Target, the bacterial addiction module toxin RelE: MPLHIVRKLQAWIDDVEDVGLSEVRKIPGYHDEPLKGNRTGQRSIRLSKAYRAIYIIDQEGTIEIVKLLEISKHGY

Starting nanobody, numbered sequentially along the chain: EVQLLESGGGEVQPGGSLRLSCAASGFTFSNALMSWYRQAPGKQREWVSIIDMSGSAFYAESVKGRFTISRDNAKNTLYLQMSSLRAEDTAVYYCARIVVNPSSGSGSGTRYWGQGTLVTVKP

A model of the two together, with the target as the first chain:
Amino acid sequence: MPLHIVRKLQAWIDDVEDVGLSEVRKIPGYHDEPLKGNRTGQRSIRLSKAYRAIYIIDQEGTIEIVKLLEISKHGY
Amino acid sequence: EVQLLESGGGEVQPGGSLRLSCAASGFTFSNALMSWYRQAPGKQREWVSIIDMSGSAFYAESVKGRFTISRDNAKNTLYLQMSSLRAEDTAVYYCARIVVNPSSGSGSGTRYWGQGTLVTVKP
């Protein structure tokens, strides 16, 4: 995995800690979107064309990054 | 209270192998994005590997094919199997939980880190 993907994830974390999740969700480049189906409470952010991170907000409001997804040329 | 305790470091010859362990407590380990970082003397801390809740693993190019990250959720333990070790792998290795800490306030990015375990690859 390219180092700039790890740096992008860290930048998102730093932004959320600095200004809060509601402000960061206004940043269009992150493409912060809810996951569909039975994955209630899971959200996706875009790290690049090839990588996404999945996070949840637990009942206490804690933000947990739970998955990294690599999108292949056939990946959905 | 989140705690991360690394172990398994030591001295090895070039081409040797070591297995690092990280015992975790104080959080839901099975959901966590876990990682290894390392810091050589006088250098900045650099990313080594990440593993997510489903066991999907990702590596820095410098260690790909030589290091294997794994997790045992029943034991709340993260592992790094290192092989084909080289002198440039000499560093303190840190276990980390990658998490957003909203209570930190001003964005002083706090990831939970262990105390580190020293790996020395002899010349």

All structures and binding effects described here were predicted by computation, and none was measured experimentally.

## Variant 1: T110V

In the starting nanobody, the first template, CDR3 residue T110 had no steady target contact. The predicted effect of T110V was positive, and the variant became the template. V110 only grazed target E17, too little to explain the gain.

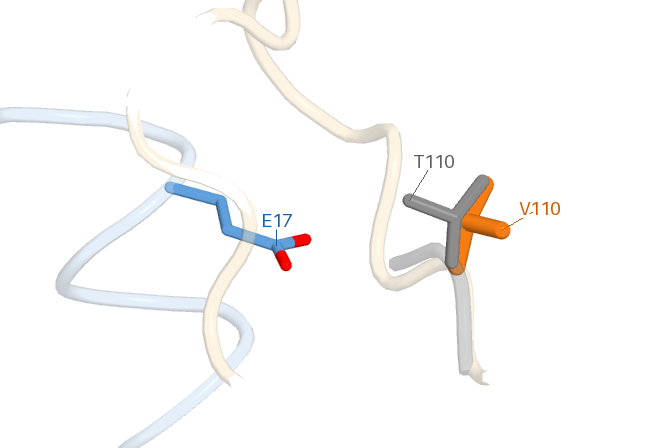
T110V beside target E17, with the old side chain gray, the new one orange and the target residue blue. Dashes in these pictures mark polar contacts in a single prediction; the text counts only contacts that most of the models share.

## Variant 2: N31R, A32K, G109K

CDR1 residues N31 and A32 lightly touched the target strand around E64 and I65, and binder G109 brushed target E17. Predicted binding was far weaker, so the template was kept. No reliable complex emerged; three long, cationic side chains may have been hard to accommodate.

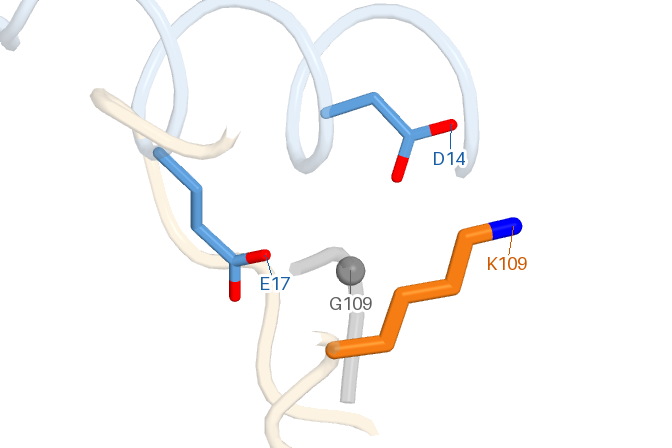
G109K superposed on the template pose, with target D14 and E17.

## Variant 3: D52W, V99F

D52 in CDR2 lay against target K67 and hydrogen-bonded to the target L68 backbone, while V99 in CDR3 skimmed target I13, E17 and T62 to I65. The variant came out far behind in the prediction and was dropped. Its placement was uncertain, perhaps because either aromatic ring crowded the target strand.

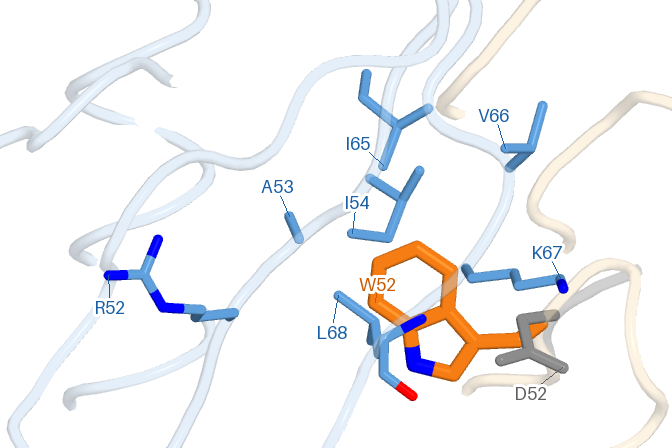
D52W superposed on the template pose, with target residues including I65, V66, K67 and L68.

## Variant 4: N31S, I98T, G105V

Binder N31 grazed target E64 to V66. In CDR3, I98 brushed target L9, I13 and I65, and G105 had no steady contact. This was a much poorer predicted binder and was set aside. No dependable binding mode was found. Polar threonine may have suited the nonpolar patch badly, but its effect was not isolated.

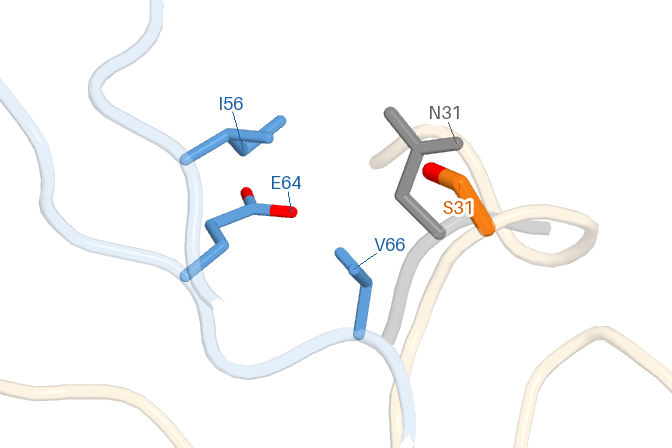
N31S with target I56, E64 and V66.

## Variant 5: N31I, I98L, G107K

Binder N31 and I98 had the same light contacts, and G107 in CDR3 just reached target D18. Predicted binding was stronger, and all three replacements entered the template. I31 packed against target E64, L98 packed against target I13, and K107 formed a salt bridge with target D18. The binder G109 backbone also gained a hydrogen bond to target D14. Closer packing plausibly helped, though this variant alone could not apportion the gain.

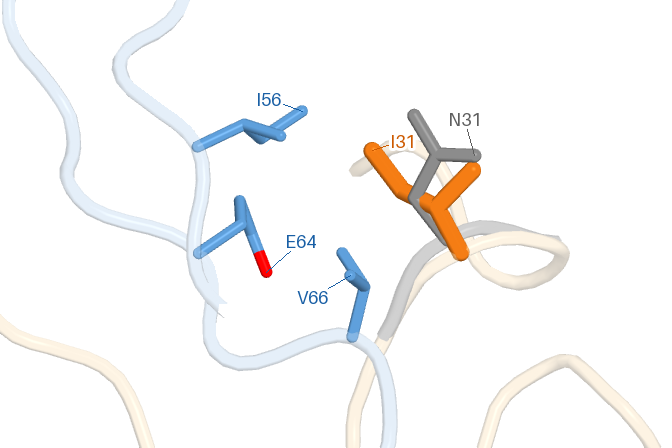
N31I with target I56, E64 and V66.

## Variant 6: K107G

This reversion removed the binder lysine paired with target D18. Predicted binding was essentially unchanged, and the template kept K107. G107 only brushed target E17, and both the salt bridge and the bond from binder G109 to target D14 disappeared. The preceding gain therefore probably came from N31I, I98L or both.

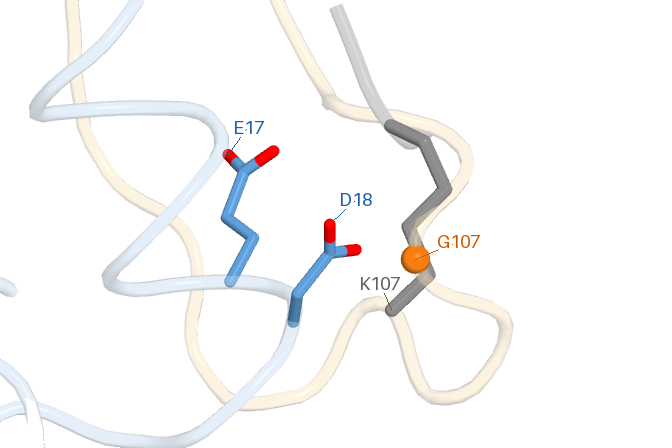
K107G with target E17 and D18, the template superposed on the variant's pose.

## Variant 7: M53S, V100L

M53 in CDR2 rested on target V66 and K67, and V100 in CDR3 sat among target W12, I13, V16 and I63. Their backbones paired with target V66 and I63, respectively. The predicted effect was strongly negative, and neither replacement was kept.

Both backbone pairings survived, but S53 exchanged methionine's packing for another hydrogen bond to target V66, and L100 additionally reached target E17. Binder P102 gained contact with target I63, while binder F58 lost target Y51. Lost nonpolar surface at position 53 or excess bulk at 100 could account for the result.

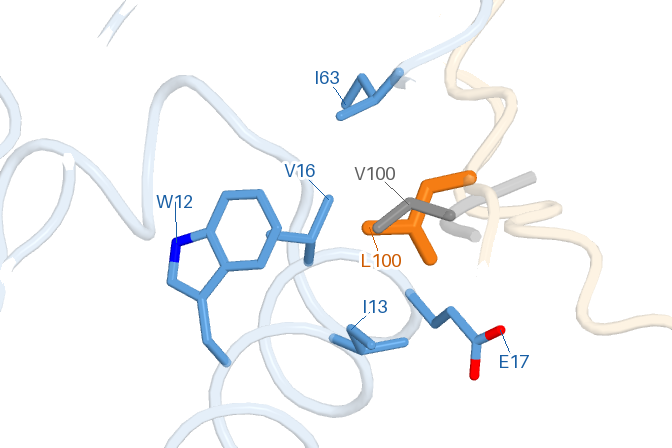
V100L with target W12, I13, V16, E17 and I63.

## Variant 8: K107G, R111G

Binder K107 formed a salt bridge with target D18, and R111, also in CDR3, both packed and paired with target E17. The variant came out ahead in the prediction and became the template. G111 barely reached target E17, which now hydrogen-bonded to binder S104, and the backbone of binder G107 replaced that of G109 in bonding to target D14. Since K107G alone was neutral, R111G probably made the difference, perhaps by letting the loop settle differently against the target helix.

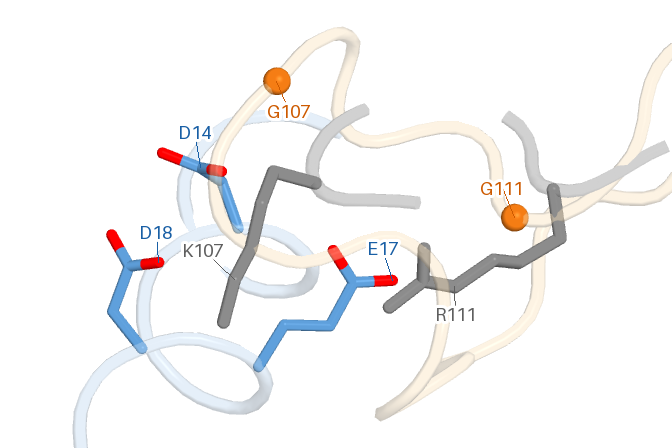
K107G and R111G with target D14, E17 and D18.

## Variant 9: D52T, G105Y, S106D

Binder D52 engaged target K67 and L68. In CDR3, G105 grazed target E17 and S106 grazed target D14 and D18. Predicted binding was much weaker, and the template stood. The complex could not be modelled confidently. Losing a carboxylate beside the target lysine, or adding one beside the acidic helix, may have been costly.

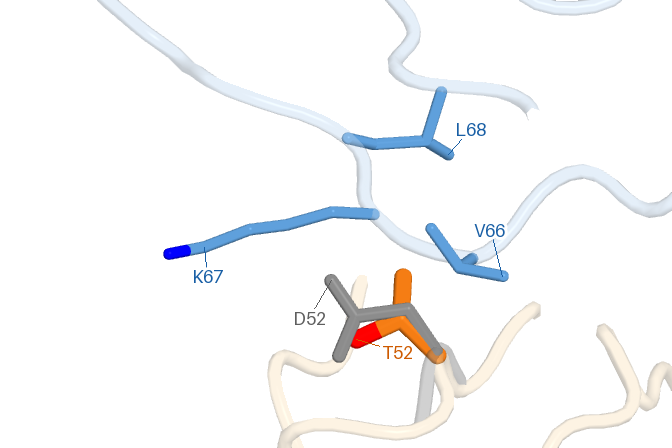
D52T with target V66, K67 and L68.

## Variant 10: M34L, D52T, V99D

Binder M34 had no steady contact, D52 engaged target K67 and L68, and V99 lay against target E64. The combination fell far behind in the prediction and was discarded. No trustworthy placement was obtained, but repulsion between binder D99 and target E64 was one possible cause, and the loss of D52 another.

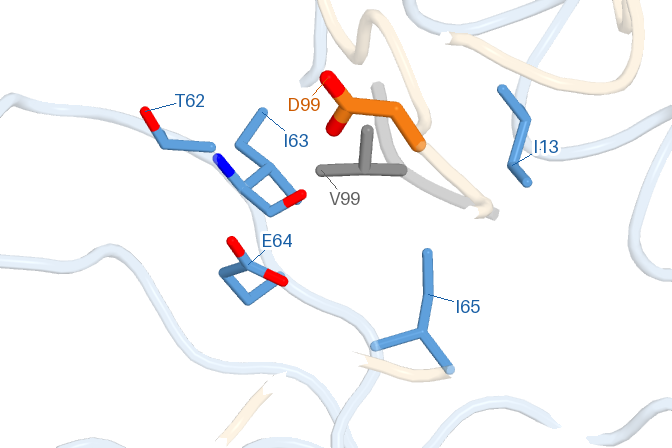
V99D superposed on the template pose, with target I13 and T62 to I65.

## Variant 11: F58T

The ring of F58 in CDR2 packed against target M1, Y51 and L68. F58T gave a far poorer predicted binder and was not retained. T58 reached only target M1. Binder W47 and Y59 lost their contacts with M1, and binder V100 lost its backbone bond to target I63. The ring thus appeared to support neighbouring contacts as well as making its own.

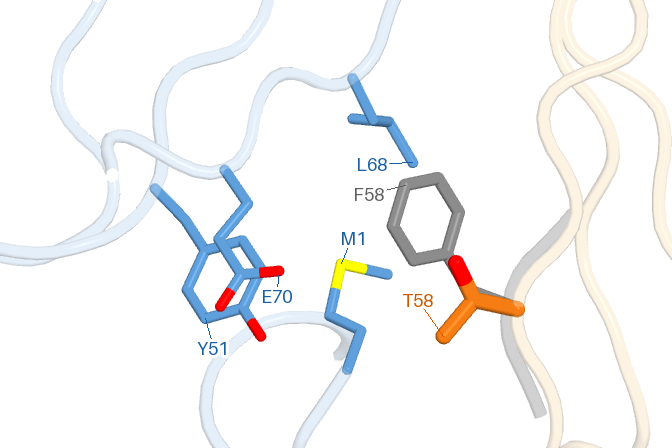
F58T with target M1, Y51, L68 and E70.

## Variant 12: F58Y

F58Y added a hydroxyl to the binder ring lying against target M1, Y51 and L68. The variant came out level in the prediction, and F58 stayed. Y58 preserved the packing and added a hydrogen bond to the target L68 backbone, suggesting that the ring mattered more than the extra bond.

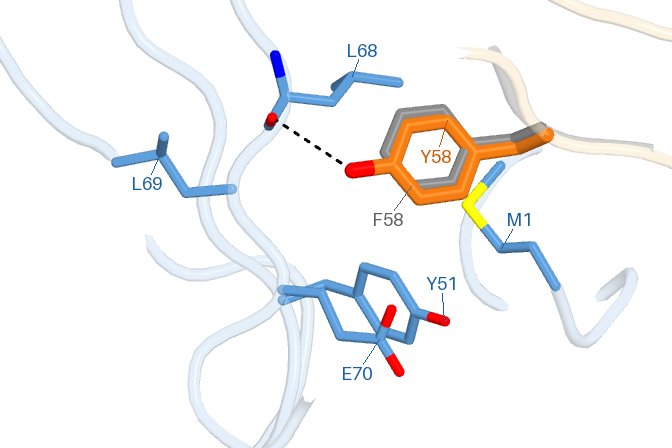
F58Y with target M1, Y51, L68, L69 and E70.

## Variant 13: D52S, R97G, S108D

Binder D52 contacted target K67 and L68. In CDR3, R97 formed a salt bridge with target E64, and the S108 backbone bonded to target Q10. The predicted effect was sharply negative, leaving the template in place. No reliable complex was obtained, possibly because two charged partners of the target strand were removed together.

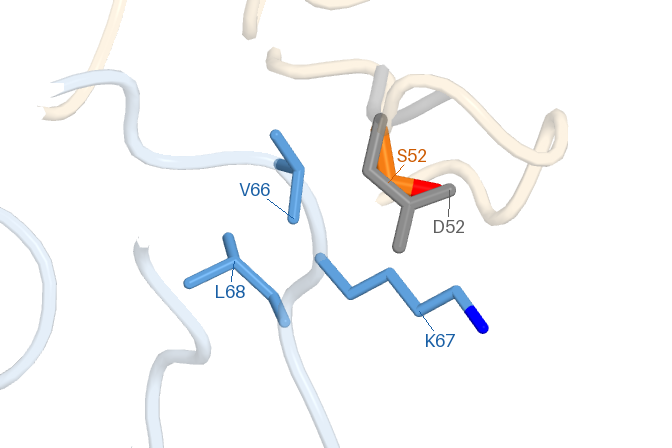
D52S superposed on the template pose, with target V66, K67 and L68.

## Variant 14: F58V, G105N

Binder F58 covered target M1, Y51 and L68, and binder G105 brushed target E17. Predicted binding was weaker, and the pair was dropped. N105 made no steady contact. Binder V58 and W47 now touched target P2 rather than M1, and binder Y59 lost its bond to M1, although binder I31 gained target V66. As with threonine, the missing ring was the likely cause.

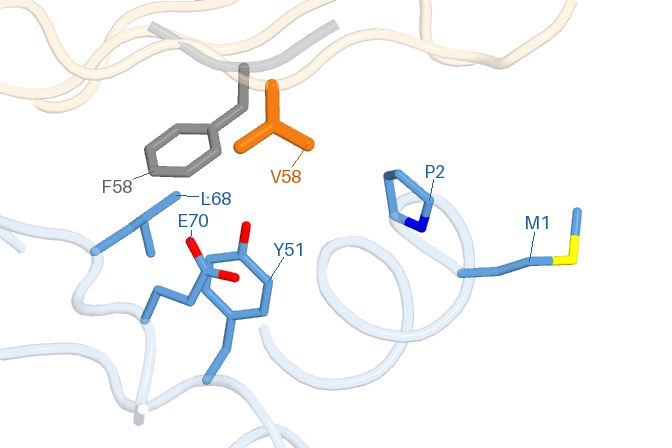
F58V with target M1, P2, Y51, L68 and E70.

## Variant 15: Y59F

Y59 in CDR2 bonded to target M1, backbone to backbone. The predicted effect of Y59F was neutral, and the template kept tyrosine. F59 made the same bond, so the hydroxyl seemed dispensable.

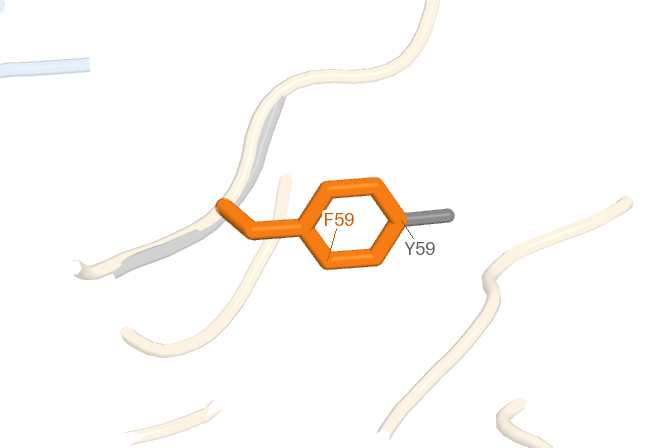
Y59F, with no target residue close enough to be drawn.

## Variant 16: I31V, D52E, R97Y

Binder I31 and R97 met target E64 through packing and a salt bridge, respectively, and binder D52 engaged target K67 and L68. Predicted binding stayed about the same, and the template was retained.

V31 and E52 reproduced the old contacts, while Y97 packed against and hydrogen-bonded to target E64. Binder L33 and M53 lost their backbone bonds to the target strand, and binder I50 gained target V6. Glutamate may have been tolerated because it preserved the negative charge beside target K67.

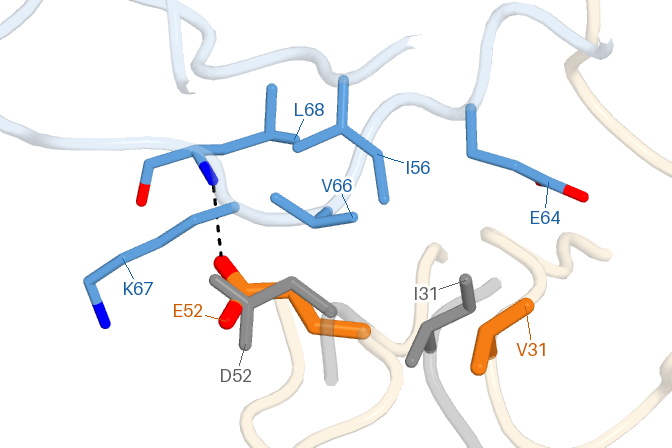
D52E and I31V with target I56, E64, V66, K67 and L68.

## Variant 17: D52F, S108R

Binder D52 contacted target K67 and L68, and the binder S108 backbone bonded to target Q10. The variant was a much poorer predicted binder and was rejected. Its placement was uncertain, as in every variant lacking an acid at position 52, although S108R may also have contributed.

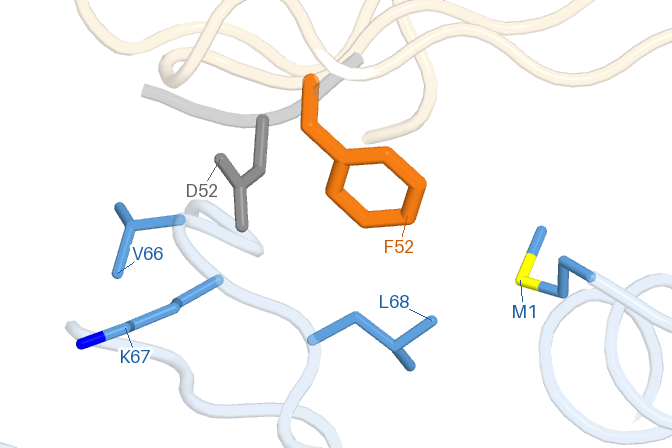
D52F with target M1, V66, K67 and L68.

## Variant 18: G107H, G109K

The binder G107 backbone bonded to target D14, and binder G109 skimmed target Q10, I13 and D14. This pair came out behind in the prediction and was not adopted. Neither new residue made steady contact. Binder Y37 lost its hydrogen bond to target Q10, and binder L98 lost its packing against target L9 and I13. One or both glycines may have allowed CDR3 to lie close to the helix.

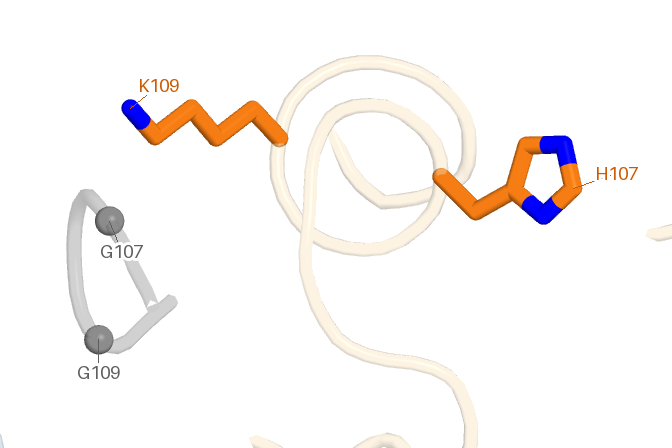
G109K and G107H, the template superposed on the variant's pose, with no target residue close enough to be drawn.

## Final design and interface preferences

Variant 8 was the best overall, with far stronger predicted binding than the start. It carried N31I, I98L, T110V and R111G, with position 107 back to glycine.

Final sequence: EVQLLESGGGEVQPGGSLRLSCAASGFTFSIALMSWYRQAPGKQREWVSIIDMSGSAFYAESVKGRFTISRDNAKNTLYLQMSSLRAEDTAVYYCARLVVNPSSGSGSGVGYWGQGTLVTVKP

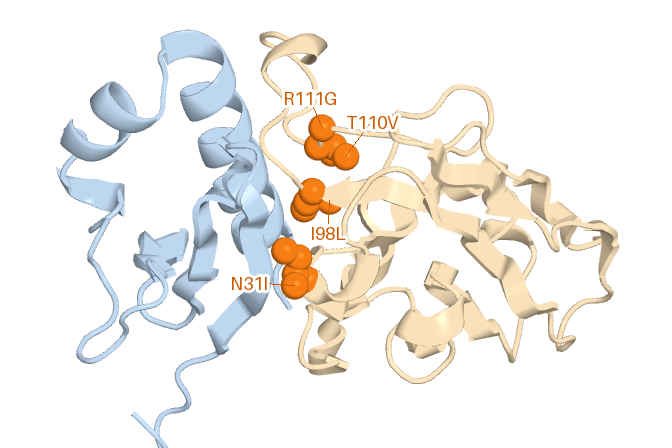
The final complex, with the target pale blue, the binder pale orange and side chains that differ from the start as orange spheres.

Along the RelE strand, the predictions favored backbone pairing and nonpolar packing by binder L33, M53 and V100, with a partner for target E64 at position 97. They also favored an acid at 52 beside target K67, though that position was never varied alone. The clearest preference was for phenylalanine or tyrosine at 58, covering target M1, Y51 and L68, with binder W47 and the backbone of 59 also holding M1.

The predictions further favored nonpolar residues at 31 and 98, tested together, valine at 110, and a glycine-rich CDR3 hydrogen-bonding to target Q10, D14 and E17. Salt bridges from 107 and 111 to this helix brought no evident predicted advantage. The results argued against small side chains at 58 and, less certainly because replacements were combined, against losing the acid at 52, placing aspartate or phenylalanine at 99, or placing lysine at 109.